# Minibinder variants against a GNAT family acetyltransferase

The target was an acetyltransferase (GNAT) family protein from Pseudomonadota.

Target sequence: MRLCKCSCSTAKTTRAWSDNQDSPIGLGRVIGDGGCFFVITDIAVIPQHQKKGVGDRIMRALMNYIQRHAPPSAYISLIASHGTPAFYARYGFEPALPPERAGMFLRIA

Starting binder sequence: MESALYEFFFIRARGNTLFVTLVTQDGKGTVKVLYNDEEIEKELTEKELSRIVSRLAEFGSRFKQAVSAILSV

Predicted structure:
């Protein structure tokens, strides 16, 4: 079942995500506090669709959303995986480099 | 006033896109869904909000895990 324009049910949206005939090939996620801080996470593209502009489409959609909804001077951060900081640099991200900055993370067991 | 913003963007094999924005404030929520260019907006009950957040997080996590397994990362 595809999402209907008139639908108010999240159950229909959830079922659209499980449609086997038009499966997801790429995902992007941003989390914000409703203010000046945003985190981009969960950027992923399945291998058979990589290097075909899918990652760019994801990033442009996320950046466009942030630009429309974020106040001036909003701060956006991410942790780049696979050693691909060059990909994110295309959208204005700067690497966090010693001694001025360092990336820090912790996974709770 | 407590608030949060959740944003999910998915692109599918046939080129369809799904953009889900969930805004919460003081236990209330509004979900906005863009399916390609068609927009639907709905205010959510507390139960609906809790269920949406849980399902979107679960789906995103499972998708990322599947891609990582294929890439052997």
């Amino acid at each position: 079942m595809r999402l209907c324009k008139c639908s108010c049910s999240t159950a229909k949206t959830t079922r659209a995500w499980s449609d086997n005939q038009d499966s997801p090939i790429g995902l992007g996620r941003v989390i914000g506090d409703g203010g000046c801080f945003f985190v981009i996470t969960d950027i992923a593209v399945i291998p058979q669709h990589q290097k075909k502009g899918v990652g760019d489409r994801i990033m442009r959609a996320l950046m466009n959303y942030i630009q429309r909804h974020a106040p001036p001077s909003a701060y956006i951060s991410l942790i780049a995986s696979h050693g691909t900081p060059a990909f994110y640099a295309r959208y204005g991200f700067e690497p966090a480099l010693p001694p001025e900055r360092a990336g820090m993370f912790l996974r709770i067991a | 006033m407590e608030s949060a913003l959740y944003e999910f963007f998915f692109i599918r094999a046939r080129g369809n896109t799904l953009f889900v924005t969930l805004v919460t404030q003081d236990g209330k929520g509004t979900v906005k869904v863009l399916y390609n260019d068609e927009e639907i907006e709905k205010e959510l009950t507390e139960k609906e909000l809790s269920r949406i957040v849980s399902r979107l997080a679960e789906f995103g996590s499972r998708f990322k895990q599947a891609v990582s397994a294929i890439l052997s990362v």

All structures and binding outcomes below were predicted by computation, and none was measured.

## 1. Binder positions 5, 7, 38 and 60

With Leu5 to Glu, Glu7 to Asn, Glu38 to Arg and Gly60 to Ala, predicted affinity rose sharply, and this variant became the parent. The starting design had no reliable placement. Now Glu5 and Asn7, on the binder's first strand, formed backbone hydrogen bonds with target Gly32 and Val30 and lay against target Tyr65, to which Glu5 also hydrogen-bonded. Ala60 in the helix met target Leu27, while Arg38 made no lasting contact. Individual contributions could not be separated.

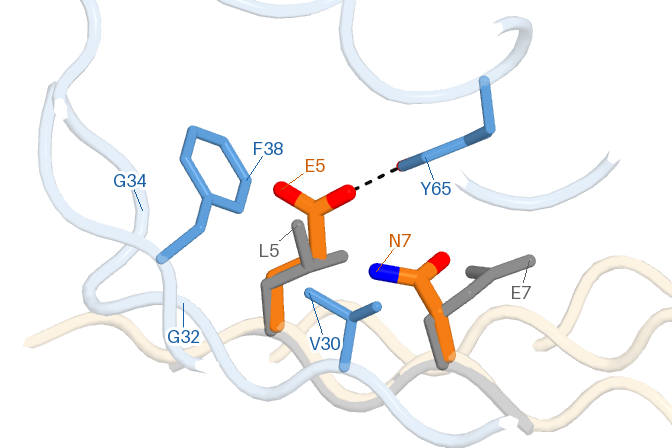
Leu5 to Glu and Glu7 to Asn near target Val30, Gly32 and Tyr65, with old side chains gray, new ones orange and target residues blue. The close-ups each come from a single predicted structure, whose polar contacts are dashed; the description keeps to bonds found in a majority of the models.

## 2. Binder positions 5, 17 and 70

The predicted affinity for Glu5 to Tyr, Thr17 to Asp and Ile70 to Phe was severely compromised. No dependable complex emerged. In the parent, Glu5 bonded to target Tyr65, Ile70 rested on target Pro47 and Thr17 grazed target Arg57. The bulkier aromatic rings may have fitted poorly.

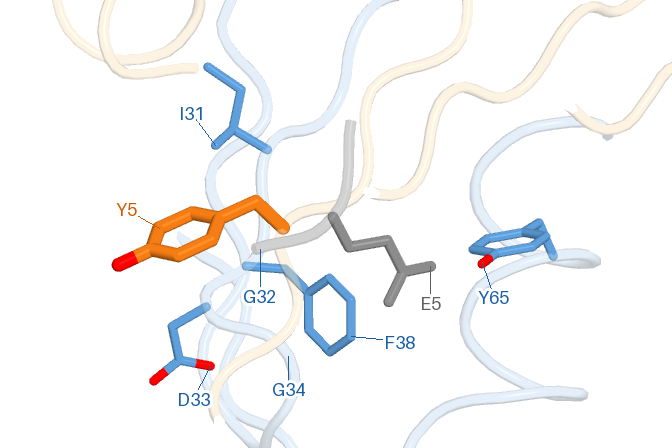
Glu5 to Tyr, overlaid on the parent's pose, near target Gly32 and Tyr65.

## 3. Binder positions 5, 8, 10 and 35

Glu5 to Asn, Phe8 to Leu, Phe10 to Tyr and Tyr35 to Ile together greatly weakened modelled binding. The variant could not be placed reliably. Its replacements altered the side chains that had met target Tyr65, Arg29, Leu27 and, marginally, Trp17, so the cause remained unresolved.

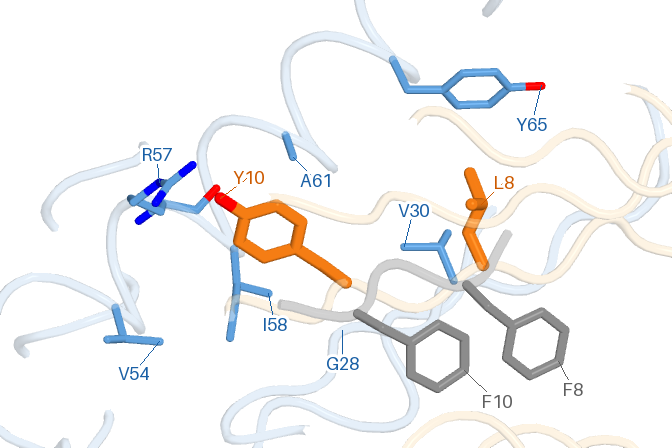
Phe10 to Tyr and Phe8 to Leu, overlaid on the parent's pose, with target Gly28, Val30 and Ile58.

## 4. Binder positions 12 and 35

The Arg12 to Thr and Tyr35 to Phe variant was predicted to bind better and became the parent. Thr12 kept the contacts with target Trp17 and Asp22 to Pro24, and hydrogen-bonded to Asp22, whose backbone the arginine had bound. On the third strand, Phe35 settled against target Trp17, which the tyrosine had only brushed. A compact polar residue and a less polar ring may have suited this patch, although binder Lys64 lost its hydrogen bond to the backbone of target Thr41.

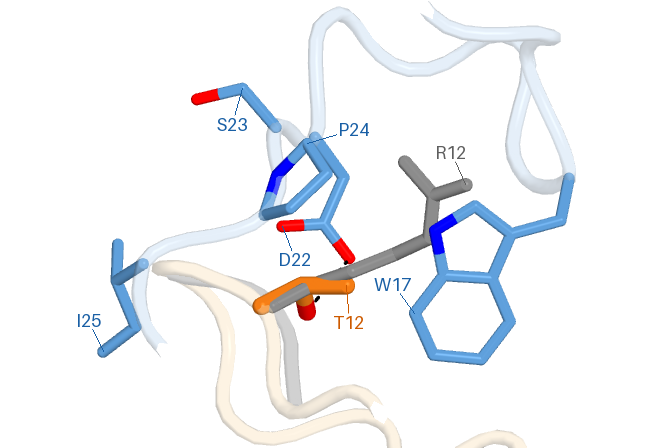
Arg12 to Thr beside target Trp17, Asp22, Ser23 and Pro24.

## 5. Binder positions 10, 16 and 19

Modelled together, Phe10 to Met, Asn16 to Leu and Phe19 to Val appeared to impair binding severely. Met10 retained target Leu27 and added Pro24. On the second strand, however, Leu16 could not reproduce the asparagine's hydrogen bond to target Asp22, and the short Val19 lost the ring's contacts with target Ala61, Leu62 and Tyr65. These losses probably outweighed new contacts elsewhere, such as binder Tyr6 with target Arg29.

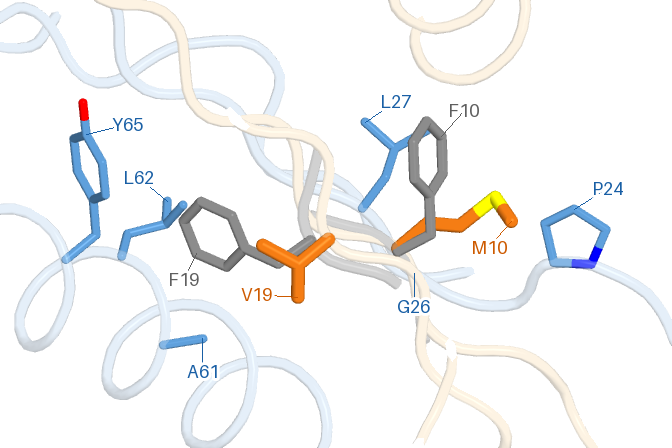
Phe10 to Met and Phe19 to Val with target Leu27, Ala61, Leu62 and Tyr65.

## 6. Binder positions 3 and 11

With Ser3 to Arg and Ile11 to Leu, predicted affinity fell. Arg3 kept a hydrogen bond to the backbone of target Asp33 and added packing there and at Gly34. Leu11 preserved backbone pairing with target Ile25 and Gly26, while its side chain traded target Ile58 for Ile25 and Val54. These contacts did not explain the decline.

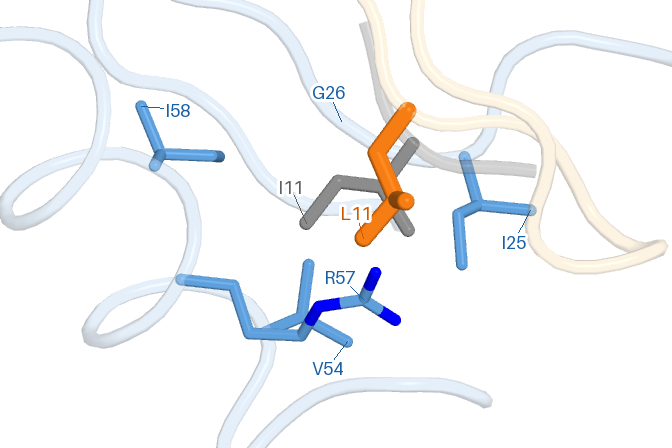
Ile11 to Leu among target Ile25, Val54, Arg57 and Ile58.

## 7. Binder positions 5 and 7

Computed affinity for Glu5 to Val and Asn7 to Phe was reduced. Backbone pairing survived, and Phe7 reached further to target Phe38 and Ile66. Both side-chain hydrogen bonds to target Tyr65 disappeared, however, suggesting that added hydrophobic contact did not compensate for losing the tyrosine's polar partners.

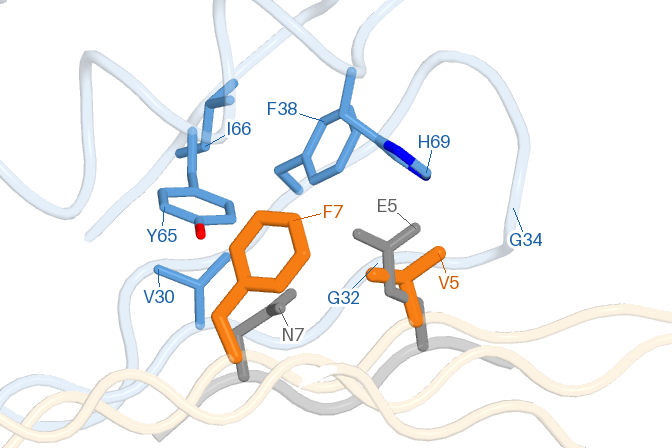
Asn7 to Phe and Glu5 to Val near target Val30, Phe38, Tyr65 and Ile66.

## 8. Binder positions 7 and 35

Asn7 to Thr combined with Phe35 to Gly made predicted binding much worse. Thr7 lost the hydrogen bond to target Tyr65 and the packing against Val30, while Gly35 had no side chain to offer target Trp17. The binder shifted, separating its Phe19 from target Leu62 and its Leu71 from target Pro47. Glycine may also have loosened the binder's sheet.

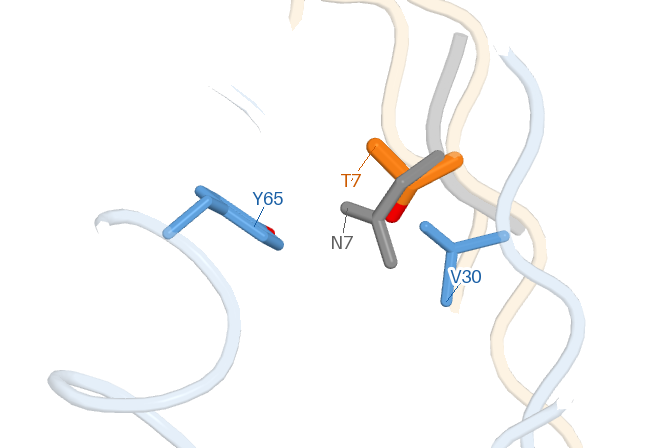
Asn7 to Thr beside target Val30 and Tyr65.

## 9. Binder positions 6 and 11

The Tyr6 to Asp and Ile11 to Leu variant bound better in the prediction and was carried forward. Asp6 exchanged the tyrosine's packing on target Ile31 for a salt bridge with Arg29, and neighbouring binder Asn7 gained a hydrogen bond to the backbone of target Val30. Leu11 made the same contacts as in variant 6, which had fared worse, so the new charge pair was the likelier source of the gain.

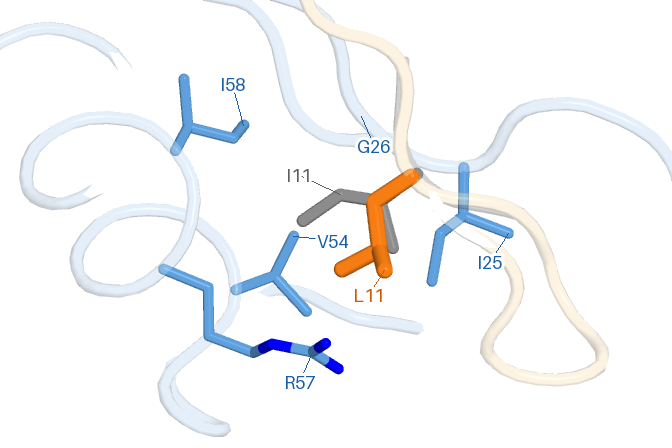
Ile11 to Leu with target Ile25, Gly26, Val54 and Arg57.

## 10. Binder positions 4 and 63

The model combining Ala4 to Arg and Phe63 to Lys indicated impaired binding. Arg4 brought positive charge close to target Arg29. In the helix, Phe63 had covered target Pro24 to Leu27, Ala44 and Ile46, a largely nonpolar surface of which Lys63 retained only Ala44. The pose moved, and binder Lys64 lost its salt bridge with target Asp42. Both repulsion and lost packing were plausible causes.

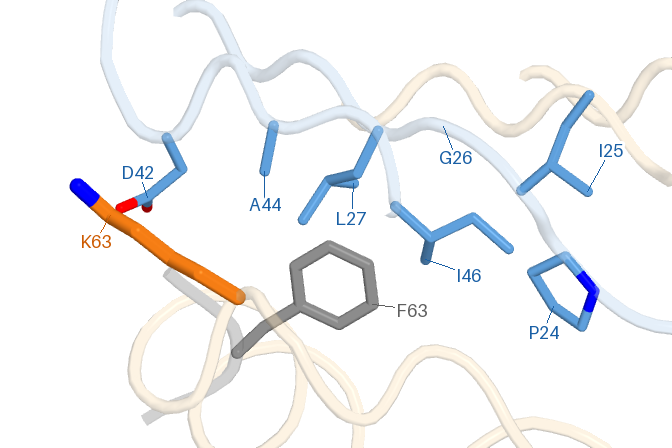
Phe63 to Lys near target Pro24, Leu27, Ala44 and Ile46.

## 11. Binder positions 8 and 38

With Phe8 to Gln and Arg38 to Met, predicted affinity dropped steeply. The complex was no longer modelled with confidence. Phe8 had lain against target Arg29, whereas Arg38 had no persistent target partner. Loss of the ring was thus the more direct explanation, although an effect on the binder's fold remained possible.

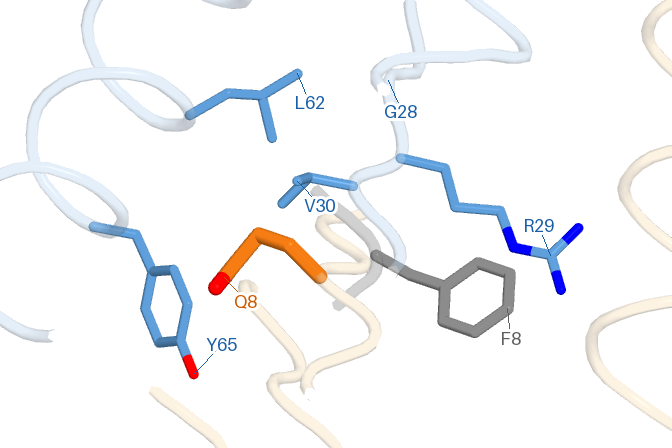
Phe8 to Gln, overlaid on the parent's pose, near target Gly28, Arg29 and Val30.

## 12. Binder positions 3, 4, 12 and 63

Expected affinity for Ser3 to Val, Ala4 to Arg, Thr12 to Trp and Phe63 to Val was heavily compromised. No credible pose remained. Trp12 removed the hydroxyl available to target Asp22, Val63 was probably too small for the surface around target Leu27, and Arg4 may again have approached target Arg29. Ser3 had made only glancing contacts.

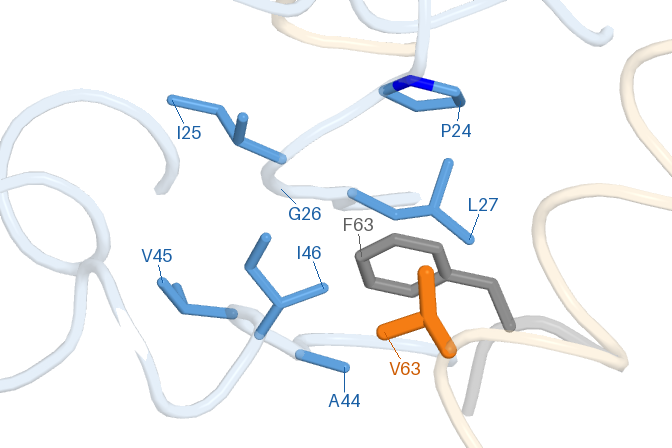
Phe63 to Val near target Pro24, Leu27, Ala44 and Ile46.

## 13. Binder positions 13, 53 and 55

Ala13 to Glu, Val53 to Ile and Arg55 to Tyr together improved modelled binding, giving a new parent. Glu13, in the loop after the first strand, kept its backbone hydrogen bonds to target Asp22 and Ser23, and its longer side chain reached Ile25. Helix positions 53 and 55 stayed out of regular contact, but binder Phe59 gained packing against target Leu27, possibly through an indirect adjustment of the helix.

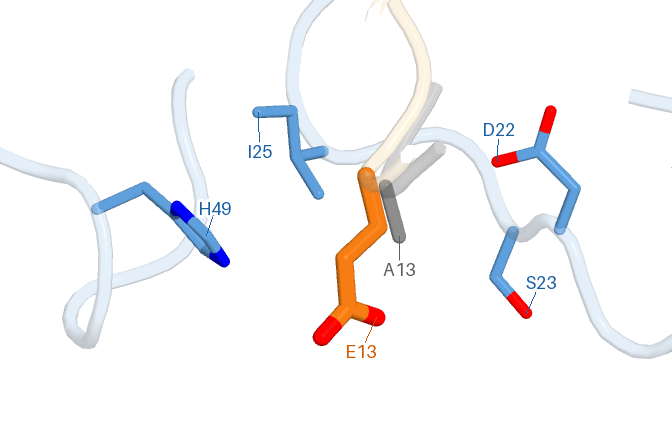
Ala13 to Glu beside target Asp22, Ser23, Ile25 and His49.

## 14. Binder positions 10, 16, 19 and 70

The variant with Phe10 to Tyr, Asn16 to Gln, Phe19 to Tyr and Ile70 to Gln was predicted to bind far worse. Tyr10 still met target Leu27, but the longer Gln16 lost the hydrogen bond to target Asp22. Tyr19 kept target Ala61 while losing Leu62 and Tyr65, and Gln70 left target Pro47. Added polarity probably suited these nonpolar contacts poorly.

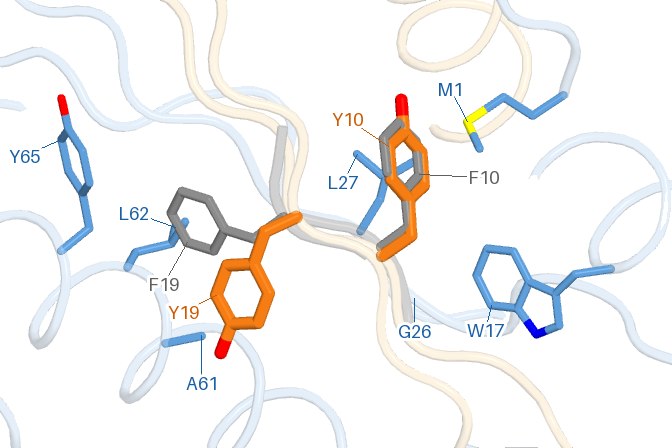
Phe10 to Tyr and Phe19 to Tyr with target Leu27, Ala61, Leu62 and Tyr65.

## 15. Binder positions 65 and 67

When Gln65 to Ile and Val67 to Leu were modelled, binding appeared weaker. Neither residue at position 65 engaged the target consistently. Leu67 added target Ala44 and Pro47 to the valine's contacts with Val45 and Ile46, but binder Phe59 lost target Leu27. The larger side chain may have displaced the helix.

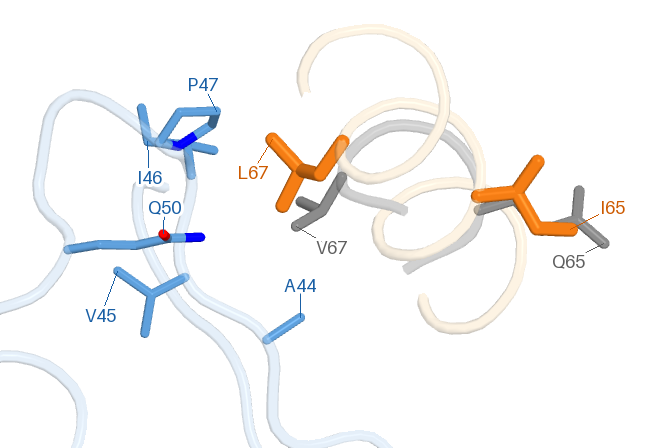
Val67 to Leu and Gln65 to Ile with target Ala44, Val45, Ile46 and Pro47.

## 16. Binder positions 57 and 67

With Ala57 to Arg and Val67 to Leu, computed affinity decreased. Arg57 of the binder placed a like charge near target Arg29. Leu67 again reached target Ala44, and binder Phe59 again lost target Leu27, while binder Glu5 and Ala60 lost packing against target Tyr65 and Asp42. The recurrence cast suspicion on Leu67, although it was never tested alone.

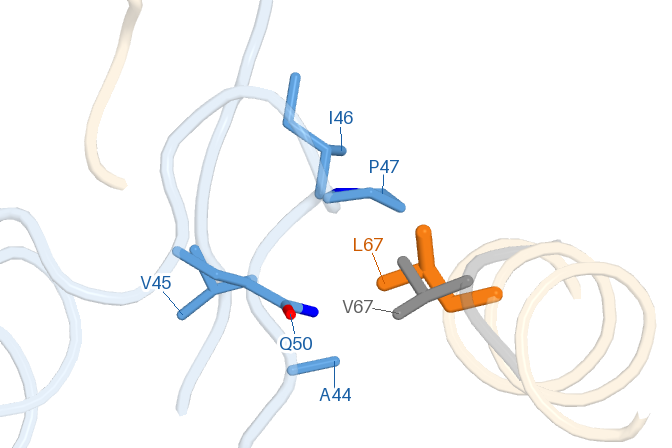
Val67 to Leu beside target Ala44, Val45 and Ile46.

## 17. Binder positions 10, 12, 40 and 71

Predicted affinity for Phe10 to His, Thr12 to Ile, Ile40 to Leu and Leu71 to Val was greatly reduced. The binder's placement became uncertain. His10 put a more polar ring at the position that had met target Leu27, Ile12 lacked a hydroxyl for target Asp22, and Val71 shortened a side chain that had touched target Pro47. Ile40 had made no stable contact. Any of the interface changes could have contributed.

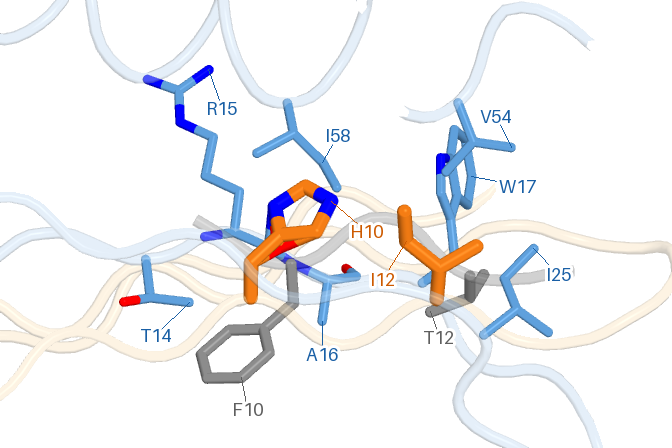
Thr12 to Ile and Phe10 to His, overlaid on the parent's pose, with target Trp17 and Ile25.

## The best design and the target's preferences

Variant 13 was the best overall, with a confidently modelled interface and far stronger predicted binding than the starting design. It combined the replacements of variants 1, 4, 9 and 13.

Final binder sequence: MESAEDNFFFLTERGNTLFVTLVTQDGKGTVKVLFNDREIEKELTEKELSRIISYLAEFASRFKQAVSAILSV

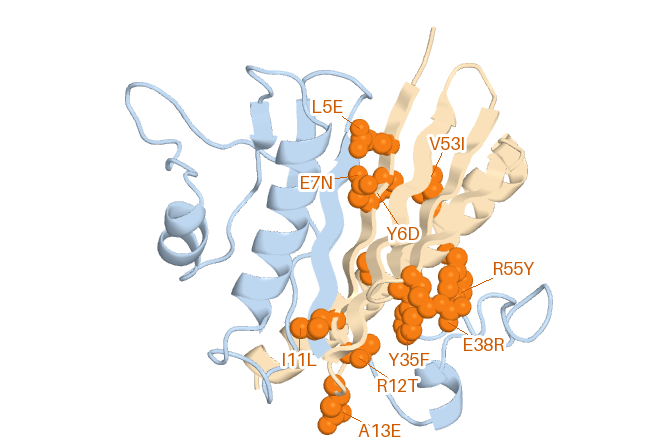
The final complex, with the target pale blue, the binder pale orange and side chains that differ from the start as orange spheres.

Because replacements were always combined, single-position preferences remained inferences. The predictions favored a binder strand paired with the target backbone between Ile25 and Gly32, through binder positions 5, 7, 9 and 11. They favored polar side chains with specific partners: binder Glu5 and Asn7 for target Tyr65, Asp6 for target Arg29, Thr12 and Asn16 for target Asp22, and Lys64 for target Asp42.

The favored packing relied on phenylalanine at binder position 8 for target Arg29, 10 and 63 for the Leu27 region, 19 for Ala61 to Tyr65, and 35 for Trp17. Along the helix, binder Val67, Ile70 and Leu71 supplied aliphatic cover for target Val45 to Pro47. The predictions disfavored positive charge near target Arg29, smaller or more polar substitutes for those phenylalanines, loss of the hydrogen bonds to target Tyr65 and Asp22, and leucine in place of binder Val67.